# A nanobody against a cyclic nucleotide-binding domain

A surface of exposed backbone and mixed charges poses a difficult problem in recognition. Each polar group that a binder covers gives up water and needs a suitable partner in return, while scattered nonpolar residues offer only small patches to bury. The site considered here, on a cyclic nucleotide-binding domain-containing protein from Nocardioides, spreads such a surface across loops, strands and helices.

Target sequence: MAADPEIVEALGRTDLFSGLGRKHLTAIASQARLVHHAEGKDITEQGGGAAGFHLIKEGNASVHVNGQDRPGLGPGDYFGEISMIDGQPRSATVHAETEMTTISIPSWSFHPILEEEPEVAKVLLKVLCARLRAVESAR

Starting nanobody (VHH) sequence: QVQLVESGGGLVQSGDSLRLSCTASGRTIEYYNVGWYRQAPGKRRELVADIRTNGYTKYADSVKGRFTISRDNTKDTVYLQMNSLKPEDTAVYYCNARLPNGYLSYWGKGTQVTVSS

Computed backbone of the complex, before any changes:
Amino acid sequence: MAADPEIVEALGRTDLFSGLGRKHLTAIASQARLVHHAEGKDITEQGGGAAGFHLIKEGNASVHVNGQDRPGLGPGDYFGEISMIDGQPRSATVHAETEMTTISIPSWSFHPILEEEPEVAKVLLKVLCARLRAVESAR
Amino acid sequence: QVQLVESGGGLVQSGDSLRLSCTASGRTIEYYNVGWYRQAPGKRRELVADIRTNGYTKYADSVKGRFTISRDNTKDTVYLQMNSLKPEDTAVYYCNARLPNGYLSYWGKGTQVTVSS
Repeated sequence: MAADPEIVEALGRTDLFSGLGRKHLTAIASQARLVHHAEGKDITEQGGGAAGFHLIKEGNASVHVNGQDRPGLGPGDYFGEISMIDGQPRSATVHAETEMTTISIPSWSFHPILEEEPEVAKVLLKVLCARLRAVESAR
Repeated sequence: QVQLVESGGGLVQSGDSLRLSCTASGRTIEYYNVGWYRQAPGKRRELVADIRTNGYTKYADSVKGRFTISRDNTKDTVYLQMNSLKPEDTAVYYCNARLPNGYLSYWGKGTQVTVSS
């Protein structure tokens, strides 16, 4: 089943998936759906999926974490990748500041790829290690 | 915690160039997406340019072709080269460094850029 080339390209531009070849990007993209979110809606696990990845195609969102001033999220930004990988709920609320469209991958559709394609798991491990090093450097 | 120090702002004339620098503490910039934002009096803070850990860049439409963002991880510094400056570019410019998923981020204190006609 062919994946949308626009989705393949968008996923490949993220740091999360940029280390993957086209075969694996296409497999991941084939599990993605375009999802629309109304202005003012929270993008939560409640939306019919438990855990999932969202890459913003159009629109802007905010991340609500107590006491932090943060730039908003816009096209090309993503969230929910940890939940996509480990199946656990997100720790922060993401709020649509405008009407939004996301490229969304639920955890349940991603996990078979991890089980069957060790190269995908290896690439994701390197990304997660880089994030751990960033946290350790910030103390 | 990551500390960010901006420099390079100042008063210039329309058509001039400036180069802003954002330097991070502790040899840490390589792990973060870095953006330049600006806030003019009476306006909301807006994205000007962004550079990601993988080198991908994004620009506000109002600055495309005039501004260039770049990073030098060996110096823990991100630059904003601003050419063909206009009075409309007058603002306080802020650097932000954030993890790629946006959950952990740090702001600099800002540097003033003033462009006279």

Residues are numbered sequentially along each chain, not by an antibody convention. All structures are computed, and each statement about binding is a prediction from the modeled interface rather than a measurement.

In the starting design, the binder's CDR1 loop lies against the target helix around Ala134, CDR2 meets target Arg13 and the segment from Pro75 to Asp77, and CDR3 reaches target Arg70, Asp77 and Glu81. Framework residues also take part. Each variant makes one substitution in the parent, the best design up to that point.

## Gly102 to Ser

Replacing Gly102 in CDR3 with Ser is expected to give a much weaker binder. The glycine backbone hydrogen-bonds to target Arg70, but the serine variant cannot be placed reliably, so its contacts are unknown. The loop may need a conformation or a close approach that only glycine allows. Gly102 stays.

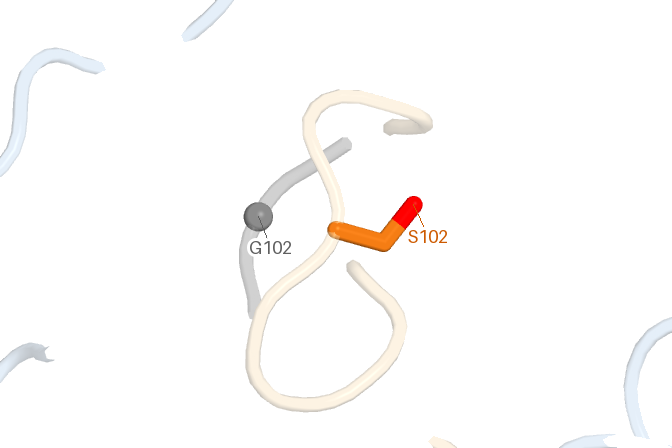
Gly102 to Ser, overlaid on the parent's pose, with the old residue in gray and the new in orange; target residues, blue elsewhere, are too distant to be drawn. Dashes in these pictures mark polar contacts in a single prediction; only those that persist from model to model count as bonds in the text.

## Lys58 to Arg

With Lys58 in CDR2 changed to Arg, the variant is expected to be a stronger binder. Both residues hydrogen-bond to the backbone of target Pro75, and arginine adds a salt bridge with target Asp77. Its broad guanidinium group can serve several acceptors at once, which probably accounts for the gain. This variant becomes the parent.

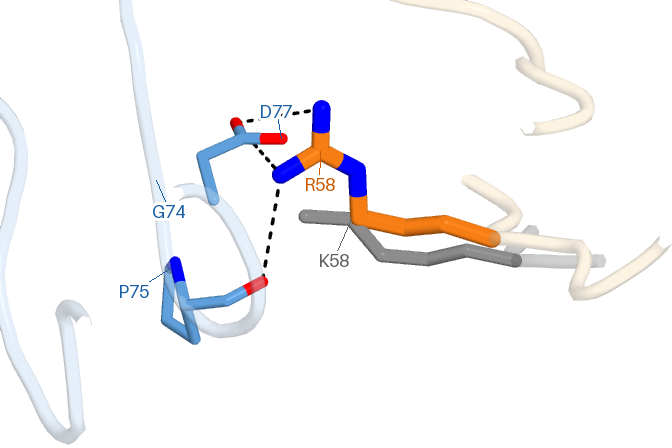
Lys58 to Arg beside target Gly74, Pro75 and Asp77.

## Asn54 to Asp

Asn54 to Asp, in CDR2, is expected to make a weaker binder. Asparagine hydrogen-bonds to the backbone of target Arg13 and rests against target Asp15, whereas aspartate holds no lasting contact. Binder Arg52 picks up a bond to the Arg13 backbone, and binder Tyr31 trades target Ala130 for Ser137. The likely cost is a negative charge next to Asp15, and the parent keeps Asn54.

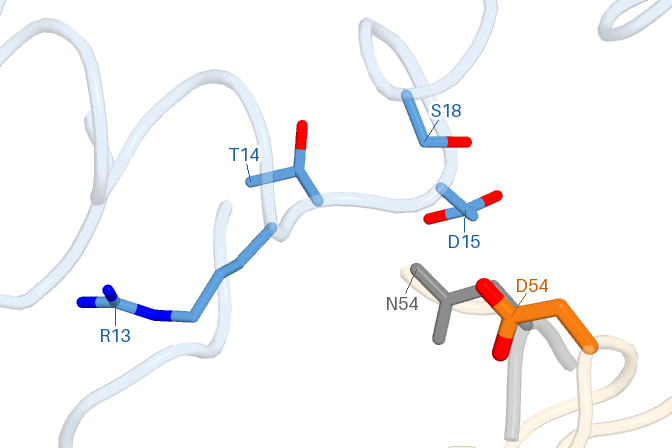
Asn54 to Asp with target Arg13, Thr14, Asp15 and Ser18.

## Asn101 to His

A much weaker binder is expected when Asn101 in CDR3 becomes His. The asparagine lies against target Glu81 and hydrogen-bonds to it, while histidine gives up that partner and touches target Phe79. The ring apparently cannot present a donor where the compact amide does. Asn101 is retained.

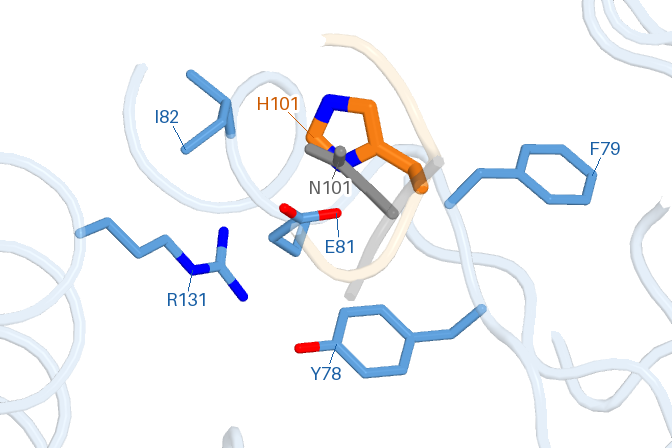
Asn101 to His among target Tyr78, Phe79, Glu81, Ile82 and Arg131.

## Tyr31 to Met

The variant with Tyr31 in CDR1 changed to Met is expected to be a weaker binder. Tyrosine spans Ala130, Arg133 and Ala134 on the target helix. Methionine keeps the alanines but loses Arg133, and neighboring binder Tyr32 loses its hydrogen bond and packing at Ala134. The substitution seems to loosen the loop's hold on the helix, and it is dropped.

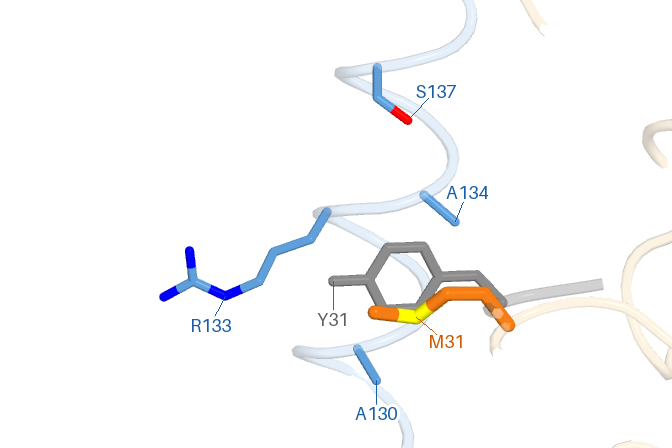
Tyr31 to Met alongside target Ala130, Arg133, Ala134 and Ser137.

## Arg58 to Tyr

Changing Arg58 to Tyr is expected to produce a far weaker binder. The ring settles against target Pro75 and Gly76, at the price of the Pro75 hydrogen bond and the Asp77 salt bridge. Binder Asp50 now lies close to the like-charged Asp77, and binder Tyr31 loses target Ala130. Ring packing appears to be a poor replacement for positive charge here, so Arg58 remains.

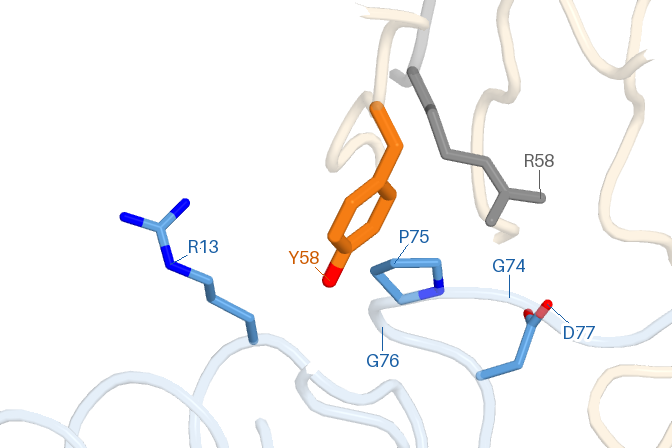
Arg58 to Tyr near target Arg13, Pro75, Gly76 and Asp77.

## Arg98 to Pro

With Arg98 in CDR3 replaced by Pro, a much weaker binder is expected. Arginine forms a salt bridge with target Asp77, while the proline variant yields no trustworthy arrangement of the complex. Proline removes the charge and also restricts the backbone, and either effect could be responsible. The parent is unchanged.

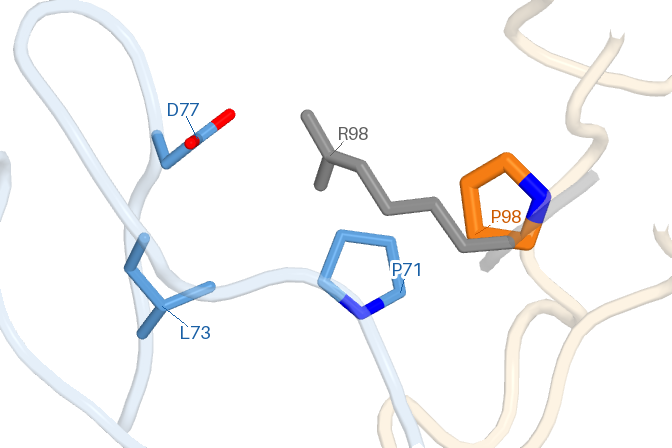
Arg98 to Pro with target Pro71, Leu73 and Asp77.

## Ser105 to Asn

Ser105 to Asn, in CDR3, is expected to yield a weaker binder. Serine only grazes target Asp69, Arg70 and Pro71. Asparagine presses against Arg70, and binder Asn54 gains a hydrogen bond to the backbone of target Thr14. These added contacts do not explain the decline. Ser105 is kept.

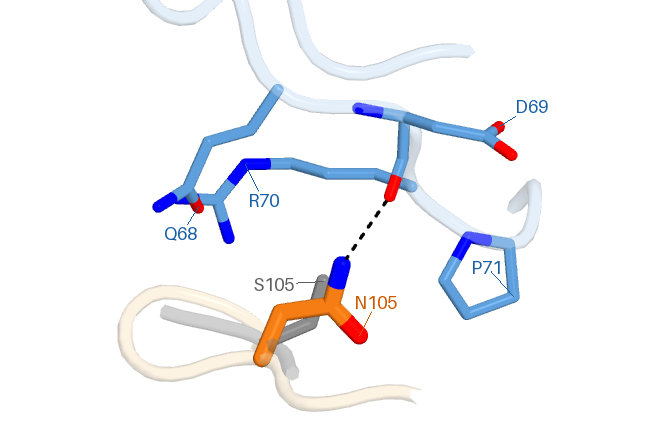
Ser105 to Asn beside target Gln68, Asp69, Arg70 and Pro71.

## Asn54 to Ser

When Asn54 becomes Ser, the variant is expected to bind about as well as the parent. The hydrogen bond to the backbone of target Arg13 survives, although the shorter side chain no longer rests on target Asp15. That packing therefore seems to contribute little. With nothing gained, Asn54 stays.

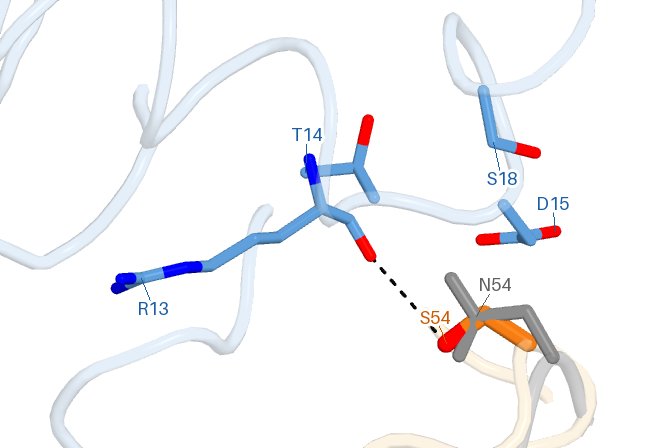
Asn54 to Ser near target Arg13, Thr14, Asp15 and Ser18.

## Arg58 to Phe

A far weaker binder is expected from changing Arg58 to Phe. Phenylalanine merely brushes target Pro75, and its ring can neither hydrogen-bond to that backbone nor pair with target Asp77. Together with the tyrosine variant, this suggests that the position needs a positively charged donor more than it needs bulk. Arg58 is retained.

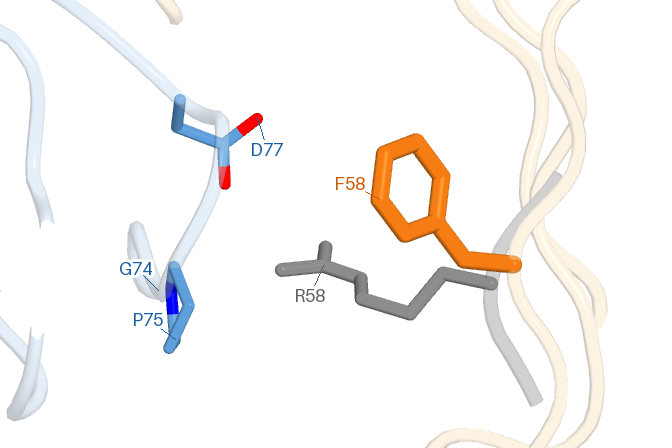
Arg58 to Phe with target Gly74, Pro75 and Asp77.

## Tyr103 to Glu

Tyr103 to Glu, in CDR3, is expected to make a stronger binder. Tyrosine lies against target Val63 and Ala92 while its backbone hydrogen-bonds to target Arg70. Glutamate gives up Val63, keeps the rest and forms a salt bridge with target Arg90. The charge pair apparently outweighs the lost nonpolar contact. This variant, carrying Arg58 and Glu103, becomes the parent.

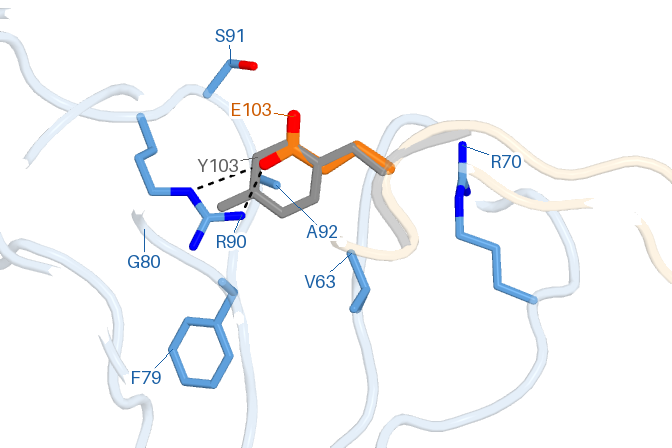
Tyr103 to Glu among target Val63, Arg70, Arg90 and Ala92.

## Thr53 to Ile

Replacing Thr53 in CDR2 with Ile is expected to give a stronger binder. Threonine scarcely reaches target Asp15, whereas isoleucine sits against it. Both side chains branch at the beta carbon, so the larger one plausibly fills a gap without disturbing the loop. Even a charged residue offers carbon atoms for such packing. Ile53 joins Arg58 and Glu103 in the parent.

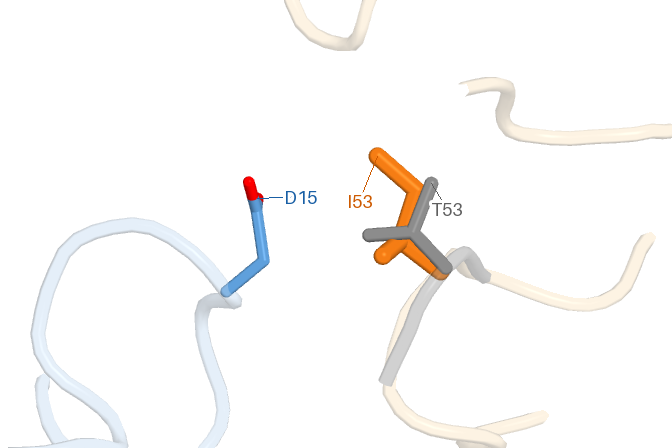
Thr53 to Ile next to target Asp15.

## Asn54 to Lys

Changing Asn54 to Lys leaves expected binding essentially unchanged. Lysine loses the hydrogen bond to the backbone of target Arg13 and lies along target Asp15 and Ser18. That bond thus appears replaceable. Tolerance of both serine and lysine supports the inference that aspartate's drawback is its negative charge. The parent keeps Asn54.

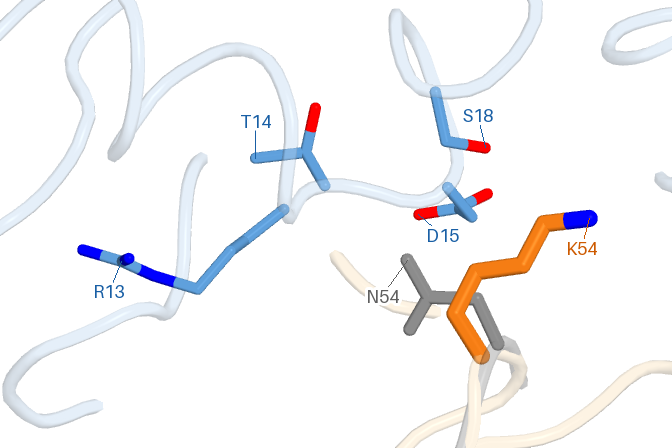
Asn54 to Lys beside target Arg13, Thr14, Asp15 and Ser18.

## Asn101 to Tyr

The Asn101 to Tyr variant is expected to be a much weaker binder. In this parent, asparagine fits against target Phe79 and Glu81 and hydrogen-bonds to the latter. The variant's placement is too uncertain to assign contacts, but the result agrees with histidine in suggesting that a ring does not suit this spot. Asn101 remains.

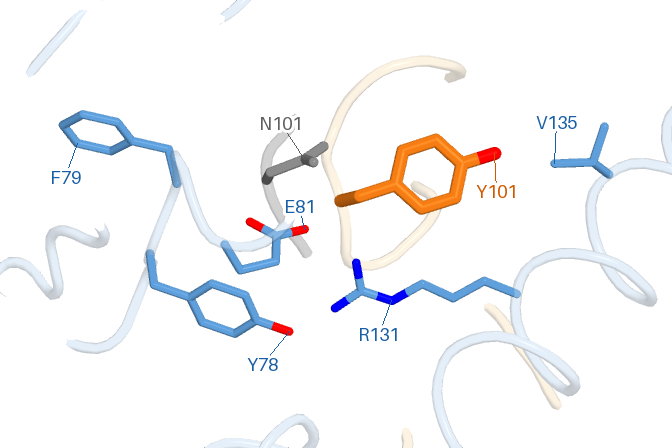
Asn101 to Tyr with target Tyr78, Phe79, Glu81, Arg131 and Val135.

## Ser105 to Trp

With Ser105 changed to Trp, a weaker binder is expected. Where serine makes only glancing contact, tryptophan covers target Val65 and Gln68 through Pro71 and hydrogen-bonds to the Asp69 backbone. Binder Arg98 also gains contact with Pro71. However, binder Gly102 and Glu103 lose their backbone hydrogen bonds to target Arg70, so the large ring probably wins its contacts by displacing the loop. The substitution is dropped.

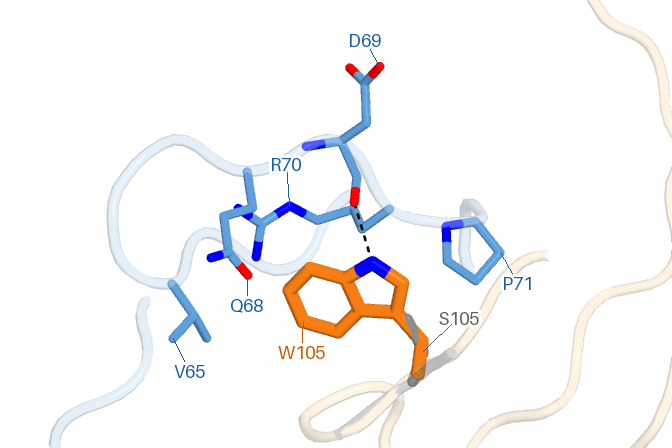
Ser105 to Trp alongside target Val65, Gln68, Asp69, Arg70 and Pro71.

## Tyr31 to Leu

Tyr31 to Leu is expected to give a binder comparable to the parent. Leucine loses target Ala130 but keeps Ala134 and, unlike methionine, Arg133. Binder Tyr32 gains a hydrogen bond to target Ser137 and binder Leu104 meets target Val135, while binder Gln1 loses its backbone bond to target Ala138. These shifts may cancel, and an aromatic ring seems unnecessary here. Tyr31 stays.

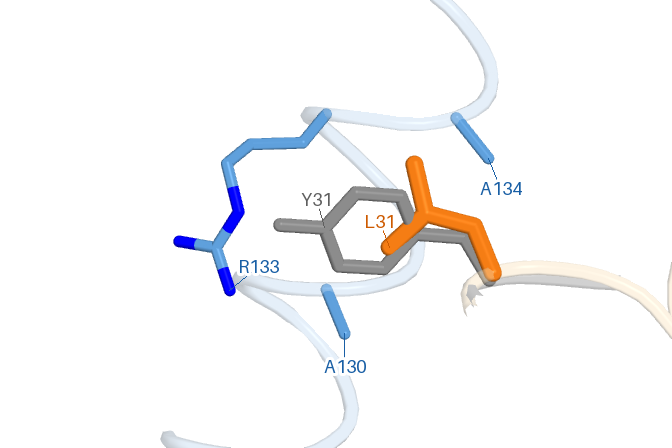
Tyr31 to Leu near target Ala130, Arg133 and Ala134.

## Leu104 to Ala

A weaker binder is expected when Leu104 in CDR3 is shortened to Ala. Leucine only skims target Arg70 and Val135, and alanine has no persistent contact. So small a difference hardly explains the outcome, although leucine may help support the loop's shape. Leu104 is retained.

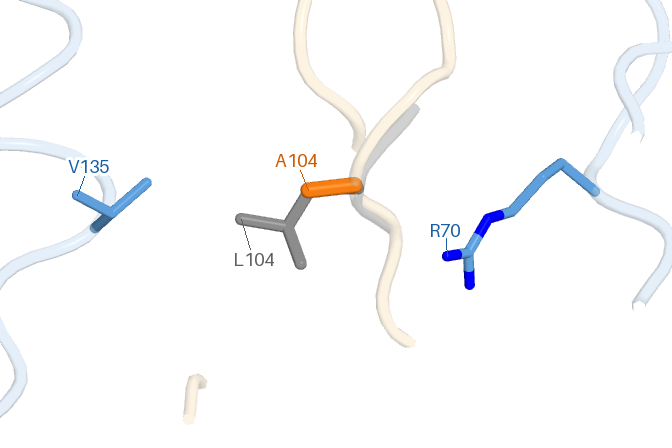
Leu104 to Ala with target Arg70 and Val135.

## Glu103 to Arg

Changing Glu103 to Arg is expected to produce a weaker binder. The backbone bond to target Arg70 persists and a hydrogen bond to target Ser91 appears, but the salt bridge with target Arg90 is lost. The new bond probably cannot compensate for turning an attractive charge into a repulsive one. Glu103 is kept.

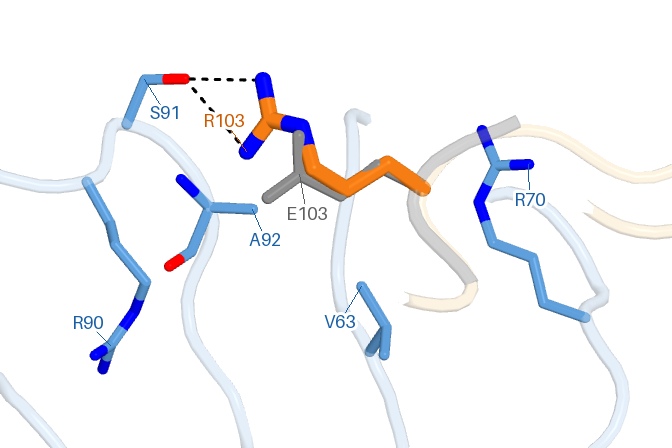
Glu103 to Arg among target Val63, Arg70, Arg90, Ser91 and Ala92.

## The resulting design

The best design combines Thr53 to Ile, Lys58 to Arg and Tyr103 to Glu. It is expected to be a much stronger binder than the starting nanobody, and its interface is modeled with confidence. In this complex, binder Arg58 keeps its salt bridge with target Asp77, while binder Arg52 supplies the hydrogen bond to the backbone of target Pro75.

Final sequence: QVQLVESGGGLVQSGDSLRLSCTASGRTIEYYNVGWYRQAPGKRRELVADIRINGYTRYADSVKGRFTISRDNTKDTVYLQMNSLKPEDTAVYYCNARLPNGELSYWGKGTQVTVSS

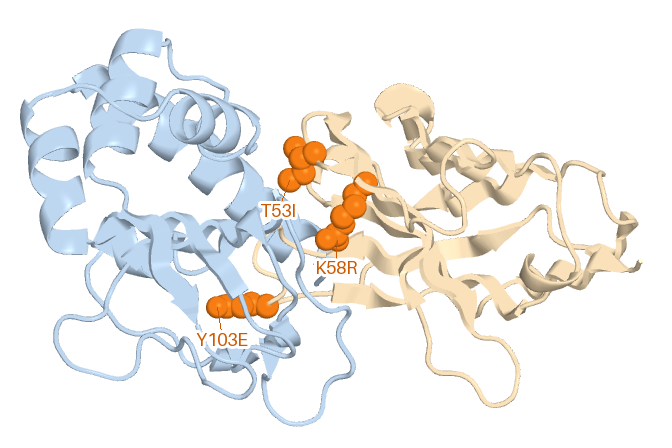
The whole final complex, with the target in pale blue, the binder in pale orange and the side chains that differ from the start as orange spheres.

## What this target asks of a binder

The predictions favor matching charge locally. Target Asp77 is met by binder Arg52, Arg58 and Arg98, with arginine preferred to lysine at position 58. Target Arg90 calls for the opposite charge, and glutamate at binder position 103 is favored over tyrosine or arginine.

Within CDR3, the predictions favor a precise fit: a small amide at 101 for target Glu81, glycine at 102 with its backbone bonded to target Arg70, leucine over alanine at 104, and a small serine at 105. In CDR2, isoleucine at 53 supplies packing against target Asp15, while position 54 accepts asparagine, serine or lysine. Tyrosine or leucine at CDR1 position 31 suits the target helix. Framework Tyr37, Arg45 and Trp107 engage the target loop at Asp69 and Pro71, although no variant tests their contribution.

The predictions disfavor aromatic rings at binder positions 58 and 101, aspartate at 54, methionine at 31, proline at 98 and serine at 102. They also disfavor enlarging position 105, where added contact with the target comes with weaker expected binding.